# Mutations in a minibinder against Cse2

The target was the CRISPR-associated protein Cse2 from Marichromatium.

Target sequence: MAKDTQSQDDDQMQEFRDLHARHAALPNGLQAELRRVDHPDTLRDCAGLYRLFPGVRPTDQQLRQAFLLPWCKEVESAQPLAQRCAEHIHERRIIQMARDTAPQDLIAFRRLLIHLHSQAPVGWLEVARLAQFWSDRCKRRFVEDFYLNLYSLDQGDAA

Starting binder sequence: NRLHRRRRRRTIRVLRQLLRRIRRLQRGGNDPDDQEILEELIIAFMLHFEDLRLLIIEGGDNDDDDAEEIEEFRRAYLRFRRQHQ

Modelled complex:
């Protein structure tokens, strides 16, 4: 049981790494097409989607991953995503994203990634996990992490 | 209060840097790779300006040091928004 859980997590992380590599290997035109999409459902019209997920009909989880992936230049980041958001993004935007219903919540989340990308590369593995388990619970956890980091910045500023 | 001022100042620096990069690329040729970078920078500029607007509203006070620069950013934001409609 514990070994199966650890093995599943390692396999999942490897799948995320493989997906990142497949995206990086796409011709520039297909990468640009995927990046320009502004709604997750439109991805089903993109040839690049079927190169990312060969031989299968992509699931909703895979669509969410493909929607966010172009904005995650690195595989891993030194800083947690919520920490970067607390440093750079206004709390109202985080709260609004969490309160949005599908697919507006995911669209808002992608805009957060674009915002962060302009400052420093965003790491894929954390984003892929969020996309895999995207839910109201996932968003609430993210908001909690955001505020824990925001309060840490506030405490440091007060010192 | 100090966190608010630091974030406002940082956001202004980012907008300044983004706008300079945008203007440099707009003066360049029509290289397709440059056009894609330009579009990304314009989107990033608009996102950062939306944050600045929120910070200004929460501040309530005028920070006269940056008023003219903020107005320059607002004009650029409105131009970019029209172009993306």
């Amino acid at each position: 049981m514990a070994k199966d859980t650890q093995s599943q997590d390692d396999d999942q992380m490897q799948e995320f790494r493989d997906l990142h590599a497949r995206h990086a290997a796409l011709p520039n035109g297909l990468q640009a097409e995927l990046r320009r999409v502004d709604h997750p459902d439109t991805l089903r019209d993109c040839a690049g989607l079927y190169r990312l997920f060969p031989g299968v009909r992509p699931t909703d989880q895979q669509l969410r991953q493909a929607f966010l992936l172009p904005w995650c230049k690195e595989v891993e980041s030194a800083q947690p995503l919520a920490q970067r958001c607390a440093e750079h993004i206004h709390e109202r935007r985080i709260i609004q994203m969490a309160r949005d219903t599908a697919p507006q919540d995911l669209i808002a989340f992608r805009r957060l990634l674009i915002h962060l990308h302009s400052q420093a590369p965003v790491g894929w593995l954390e984003v892929a996990r969020l996309a895999q388990f995207w839910s109201d619970r996932c968003k609430r956890r993210f908001v909690e992490d955001f505020y824990l980091n925001l309060y840490s910045l506030d405490q440091g500023d007060a010192a | 209060n100090r966190l608010h001022r630091r974030r406002r100042r940082r956001t202004i620096r980012v907008l300044r840097q983004l706008l300079r990069r945008i203007r440099r690329l707009q003066r360049g040729g029509n290289d397709p790779d440059d056009q894609e970078i330009l579009e990304e920078l314009i989107i990033a500029f608009m996102l950062h300006f939306e944050d600045l607007r929120l910070l200004i509203i929460e501040g309530g006070d005028n920070d006269d040091d940056d008023a003219e620069e903020i107005e320059e950013f607002r004009r650029a934001y409105l131009r970019f928004r029209r172009q993306h409609q």

Every structure and binding outcome described here was computed rather than measured.

Step 1. Relative to the starting design, Arg10 to Asn with Leu54 to Lys made a far poorer predicted binder. Arg10, on the binder's first helix, had hydrogen-bonded to the backbone of target Glu87 and touched His88. Leu54, on the second helix, had rested against target His90 and Arg92, where a lysine might be repelled. The variant could not be placed reliably, leaving its contacts unknown.

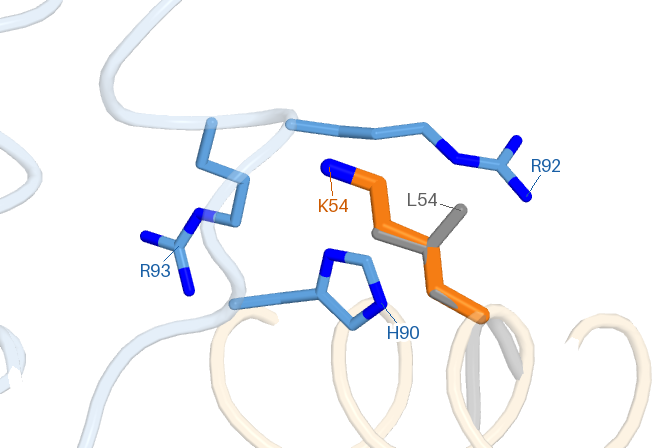
Leu54 to Lys is overlaid on the earlier pose, with the old side chain gray, the new one orange, and target His90, Arg92 and Arg93 blue. Here and below, any dashes link polar atoms that lie close in one sampled model; some don't hold up in repeat predictions, and the text doesn't count them.

Step 2. For this binder, His48 to Ser with Glu58 to His was predicted to hinder binding. On the second helix, His48 had hydrogen-bonded to target His115 and Ser118, while Glu58 had hydrogen-bonded to target His90 and paired with Arg92. No dependable complex emerged, but serine's shorter reach and the lost negative charge were both plausible costs.

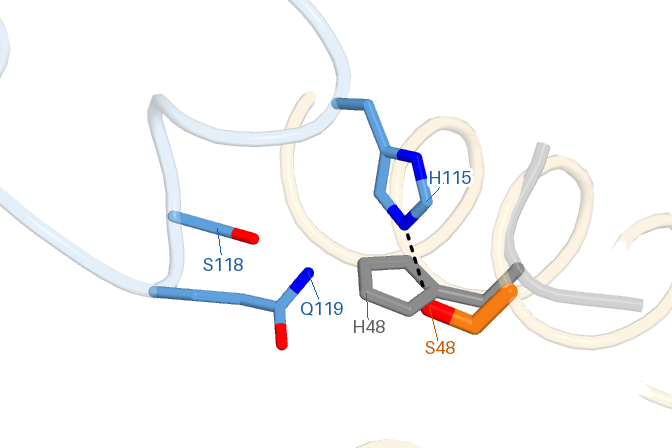
His48 to Ser is shown with target His115, Ser118 and Gln119.

Step 3. With Glu36 to Leu, Glu40 to Arg and Leu47 to Tyr in place, predicted binding was much weaker than for the running best. Both second-helix glutamates had formed salt bridges to target Arg35, and Leu47 had nestled among target Arg111, Ile114 and His115. The new arrangement was uncertain; charge repulsion at position 40 or crowding at 47 may have contributed.

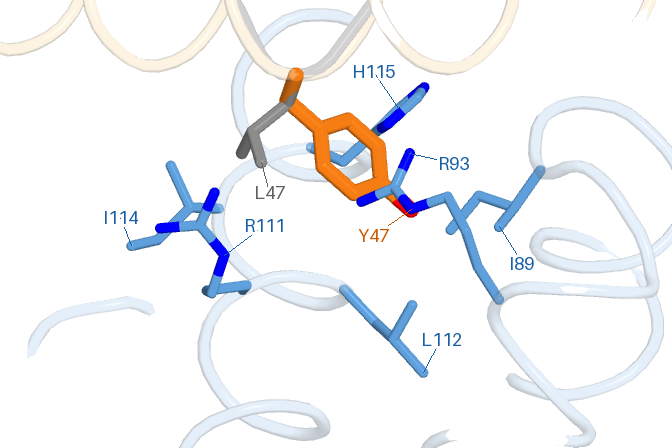
Leu47 to Tyr is overlaid on the earlier pose, near target Arg111, Ile114 and His115.

Step 4. Once Arg7 to Gln and His48 to Phe were made, the binder was expected to grip far more loosely than the running best. Arg7 had hydrogen-bonded to the backbone of target Ile89. Phenylalanine kept a ring at position 48 but lacked histidine's hydrogen-bonding nitrogens. The model settled on no clear placement, and the two effects could not be separated.

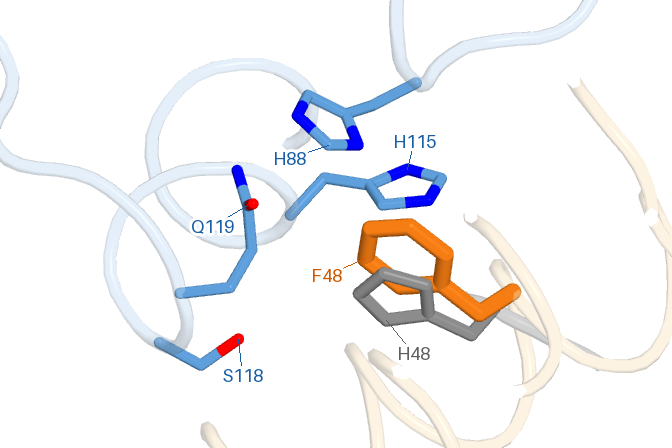
His48 to Phe is shown with target His88, His115, Ser118 and Gln119.

Step 5. The His48 to Asn variant was compared with the running best, and its predicted binding was judged far worse. Besides making hydrogen bonds, His48 had lain against target His115 and Gln119. Although the variant's contacts were unresolved, this single mutation suggested that polarity was not enough, and that the site favored histidine's reach and shape.

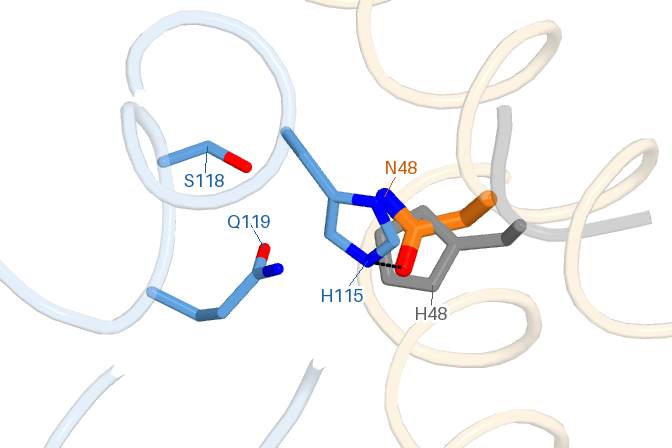
His48 to Asn is shown with target His115, Ser118 and Gln119.

Step 6. Relative to the running best, Arg7 to His, Glu36 to Asp and Leu54 to Glu made a poorer predicted binder. The first two shortened side chains that had reached the target's Ile89 backbone and its Arg35 and Arg36, respectively. The third put a charge where leucine had covered target His90. Without a trustworthy complex, the cause remained open.

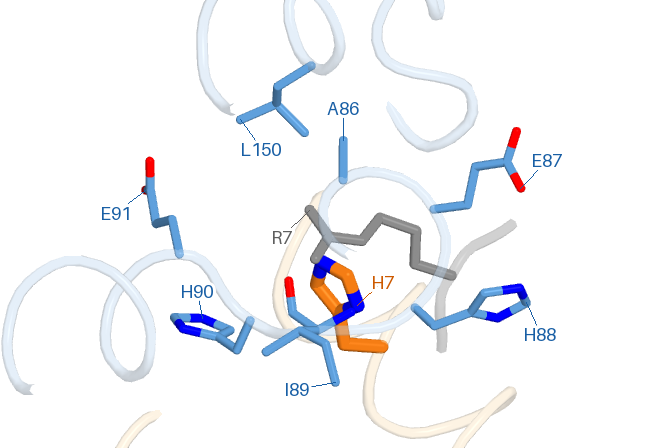
Arg7 to His is shown with target Ala86, Glu87, His88 and Ile89.

Step 7. Arg6 to Glu with Arg7 to Pro was predicted to hinder binding severely. Arg6 had formed a salt bridge with target Asp157, which glutamate would tend to repel. Proline, lacking a backbone amide hydrogen, could also have disturbed the first helix. Both explanations were inferences, since the variant found no definite position.

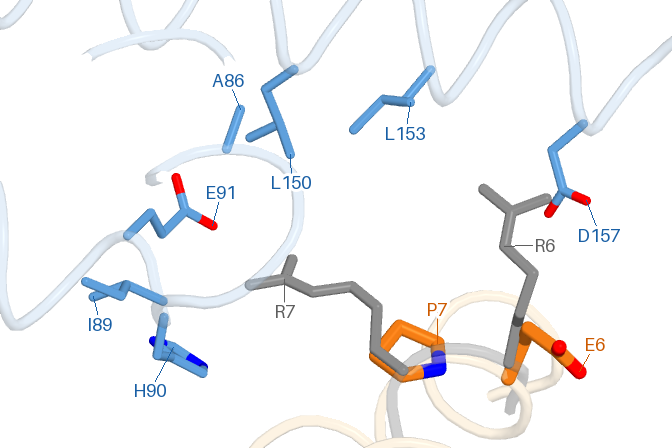
Arg6 to Glu and Arg7 to Pro are overlaid on the earlier pose, near target Ile89 and Asp157.

Step 8. With Leu3 to Lys, Asp51 to Asn and Glu58 to Tyr in place, computed binding was much weaker than for the running best. The backbone of Leu3 had hydrogen-bonded to target Asp157, while Asp51 and Glu58 had paired with target Arg93 and Arg92, respectively. Removing both acids may have been costly, but no reliable structure was available to support this.

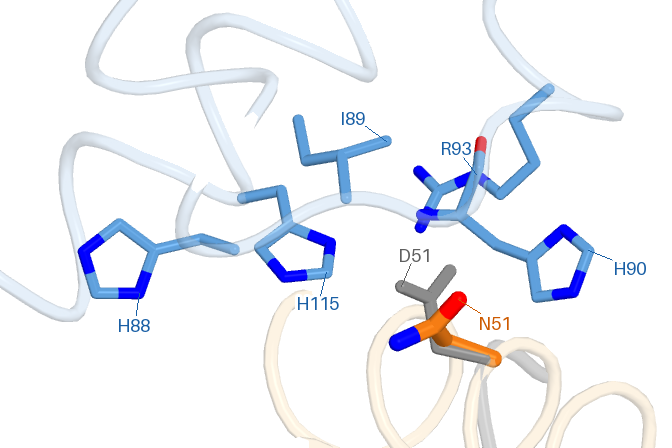
Asp51 to Asn is overlaid on the earlier pose, near target His90, Arg93 and His115.

Step 9. Once Glu36 to Gln was made, the binder was expected to grip about as tightly as the running best. Glutamine stayed against target Ala32 but lost the salt bridges to Arg35 and Arg36, implying that these added little, as is common for ion pairs exposed to water. The starting design remained the running best.

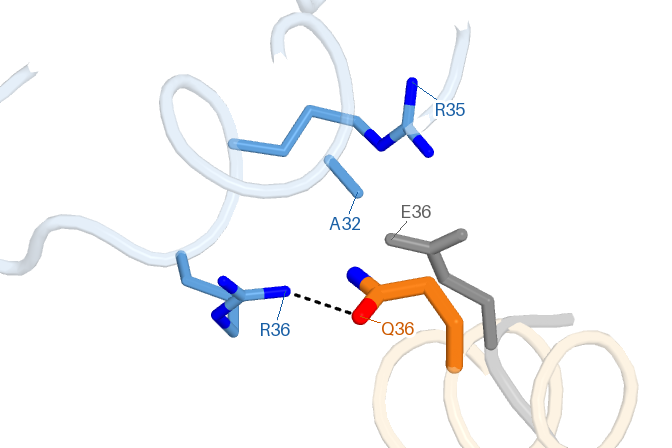
Glu36 to Gln is shown with target Ala32, Arg35 and Arg36.

Step 10. Set against the running best, the Glu39 to Tyr variant was judged far better in predicted binding. Glu39, on the second helix, had made no lasting contact, whereas tyrosine lay against target Arg36. An aromatic ring offers a broad, electron-rich face to arginine, which probably explained the gain. Binder Arg10 and Glu58 lost their packing against target His88 and His90, respectively. This variant became the running best.

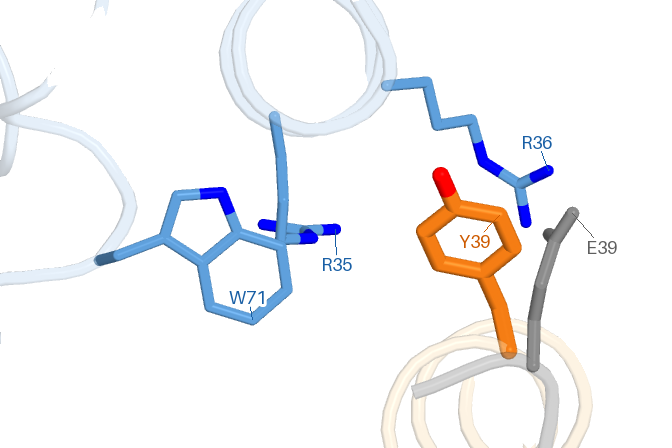
Glu39 to Tyr is shown with target Arg35, Arg36 and Trp71.

Step 11. Relative to the new running best, Glu40 to Met, His48 to Ser and Ile57 to Val made a far poorer predicted binder. Glu40 had paired with target Arg35 and leaned on Trp71, His48 had hydrogen-bonded to target Ser118, and Ile57 had only grazed target Arg92. The first two mutations thus seemed likelier causes, although the variant's placement was unsettled.

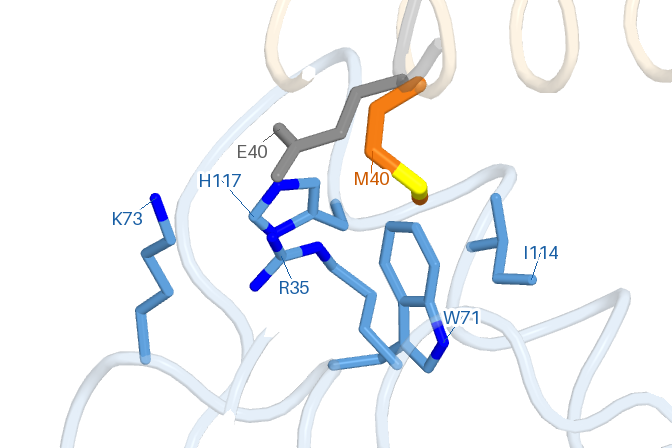
Glu40 to Met is overlaid on the earlier pose, near target Arg35 and Trp71.

Step 12. For this binder, His4 to Asn with Tyr39 to Glu was predicted to hinder binding greatly. Neither residue at position 4 engaged the target steadily, and the restored glutamate merely brushed target Arg36. Elsewhere, the backbone of binder Leu47 lost its hydrogen bond to target Arg93. Together with step 10, this pointed to the missing tyrosine: an opposite charge was apparently no substitute for the ring.

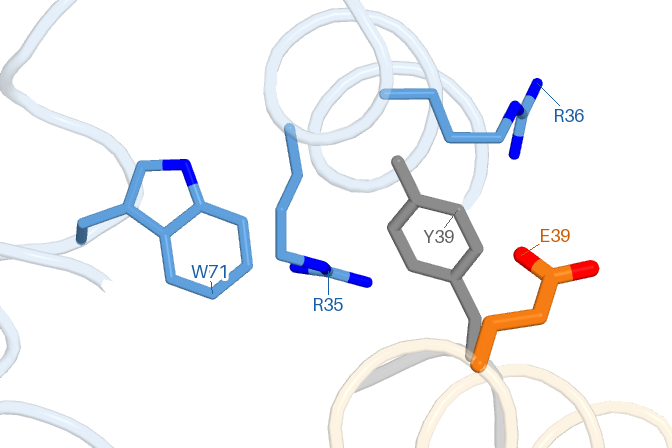
Tyr39 to Glu is shown with target Arg35, Arg36 and Trp71.

Step 13. With Glu58 to Leu in place, modelled binding was weaker than for the running best. Glutamate had hydrogen-bonded to target His90, while leucine simply rested against His90 and Arg92. Nonpolar contact apparently did not repay the loss of a polar partner.

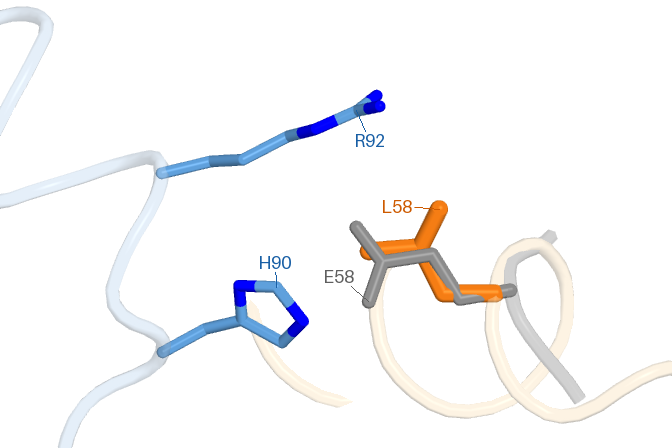
Glu58 to Leu is shown with target His90 and Arg92.

Step 14. Once Leu3 to Gly was made, the binder was expected to grip more loosely than the running best. Leucine had lightly touched target Leu150, Leu153, Asp154 and Asp157, and glycine kept only faint contact with Asp157. The loss might have reflected these small contacts, or glycine's tendency to fray a helix.

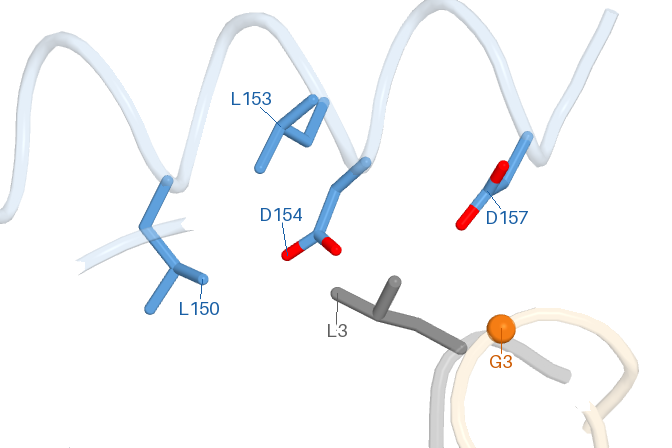
Leu3 to Gly is shown with target Leu150, Leu153, Asp154 and Asp157.

Step 15. The Glu50 to Ala variant was compared with the running best, and its computed binding was judged far worse. Glu50, on the second helix, had only skimmed target Arg111, yet the variant could not be positioned with any certainty. The contacts did not explain so large an effect, though longer-range charge attraction was a possibility.

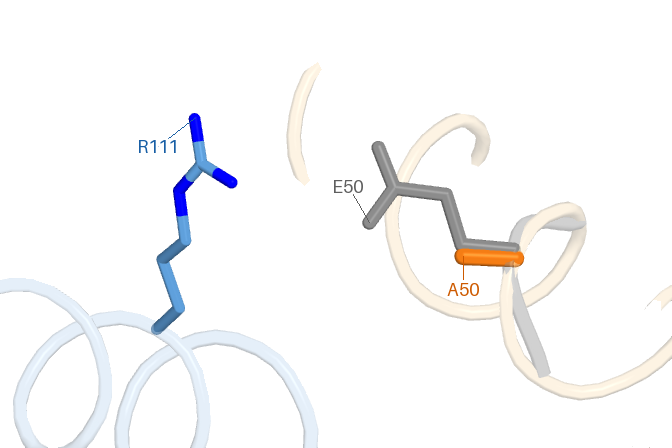
Glu50 to Ala is overlaid on the earlier pose, near target Arg111.

Step 16. Relative to the running best, Glu36 to Asn with Asp51 to Asn made a better predicted binder. Position 36 traded its salt bridges for a hydrogen bond to target Arg36. Asn51 kept the bond to the backbone of target His90, added one to that of His88, and hydrogen-bonded to Arg93 in place of a salt bridge. Binder His48 lost its bond to target Ser118. An amide both donates and accepts hydrogen bonds, which may have suited the target loop around His90, but neither mutation was tested alone, and Asn51 had also appeared in the far weaker combination of step 8. Both were carried forward.

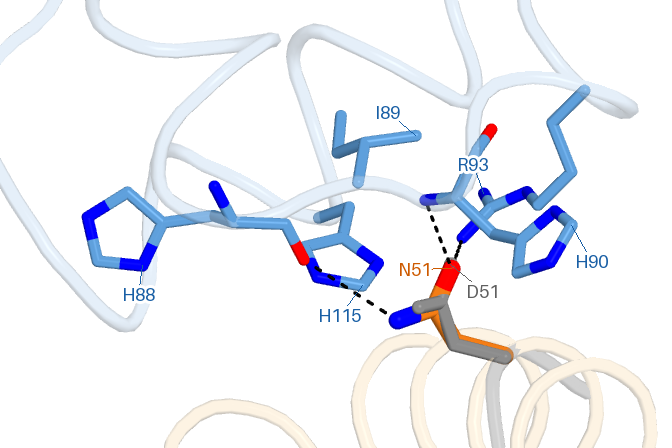
Asp51 to Asn is shown with target His88, His90 and Arg93.

Step 17. For this binder, Arg7 to Ile, Ile57 to Glu and Glu58 to Asp together were predicted to help binding. Arg7, by then hydrogen-bonded to the backbone of target Ala86, gave way to an isoleucine lying against target Glu87 and His88. Position 57, previously without a steady partner, gained a salt bridge to target Arg92. Asp58 also paired with Arg92 and kept the hydrogen bond to target His90, though it remained near the like charge of Glu91. Either the new packing or the charge pairing could have helped, and all three mutations were kept.

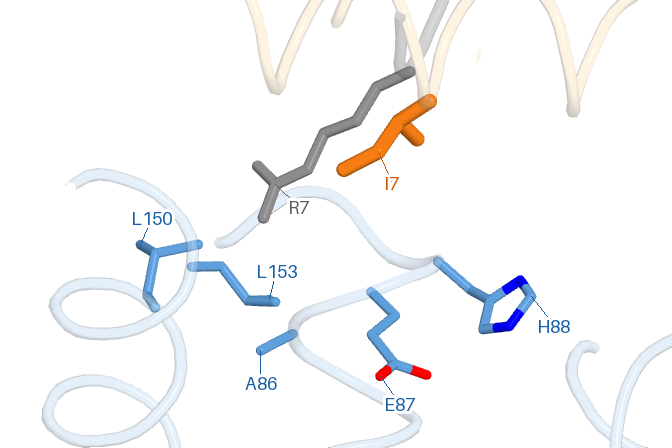
Arg7 to Ile is shown with target Ala86, Glu87 and His88.

The design from step 17 was the best overall, with a confidently modelled interface and far better predicted binding than the start. It carried Arg7 to Ile, Glu36 to Asn, Glu39 to Tyr, Asp51 to Asn, Ile57 to Glu and Glu58 to Asp.

Final binder sequence: NRLHRRIRRRTIRVLRQLLRRIRRLQRGGNDPDDQNILYELIIAFMLHFENLRLLIEDGGDNDDDDAEEIEEFRRAYLRFRRQHQ

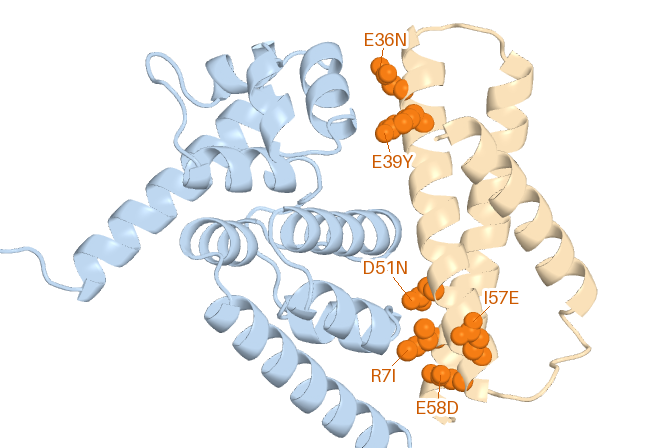
The final complex is shown with the target pale blue, the binder pale orange, and side chains that differ from the start as orange spheres.

On the binder's second helix, the predictions most clearly favored tyrosine at 39 against target Arg36, histidine at 48 against target His115, glutamate at 50, and an acid at 58 beside target His90 and Arg92. Less directly, combined mutations supported asparagine at 36 and 51, glutamate at 40 and 57 facing target arginines, and leucine at 47 and 54. On the first helix, the favored design set Leu3 against target Leu150 and Leu153, Arg6 against target Asp157, and Ile7 and Arg10 along target Glu87 and His88. The predictions argued against replacing His48, trimming Leu3 or Glu50, making position 58 nonpolar and, more tentatively, introducing a helix proline or reversing the charge at 6 or 40. They did not require every salt bridge, since those at 36 and 51 gave way to neutral amides in a design expected to bind better.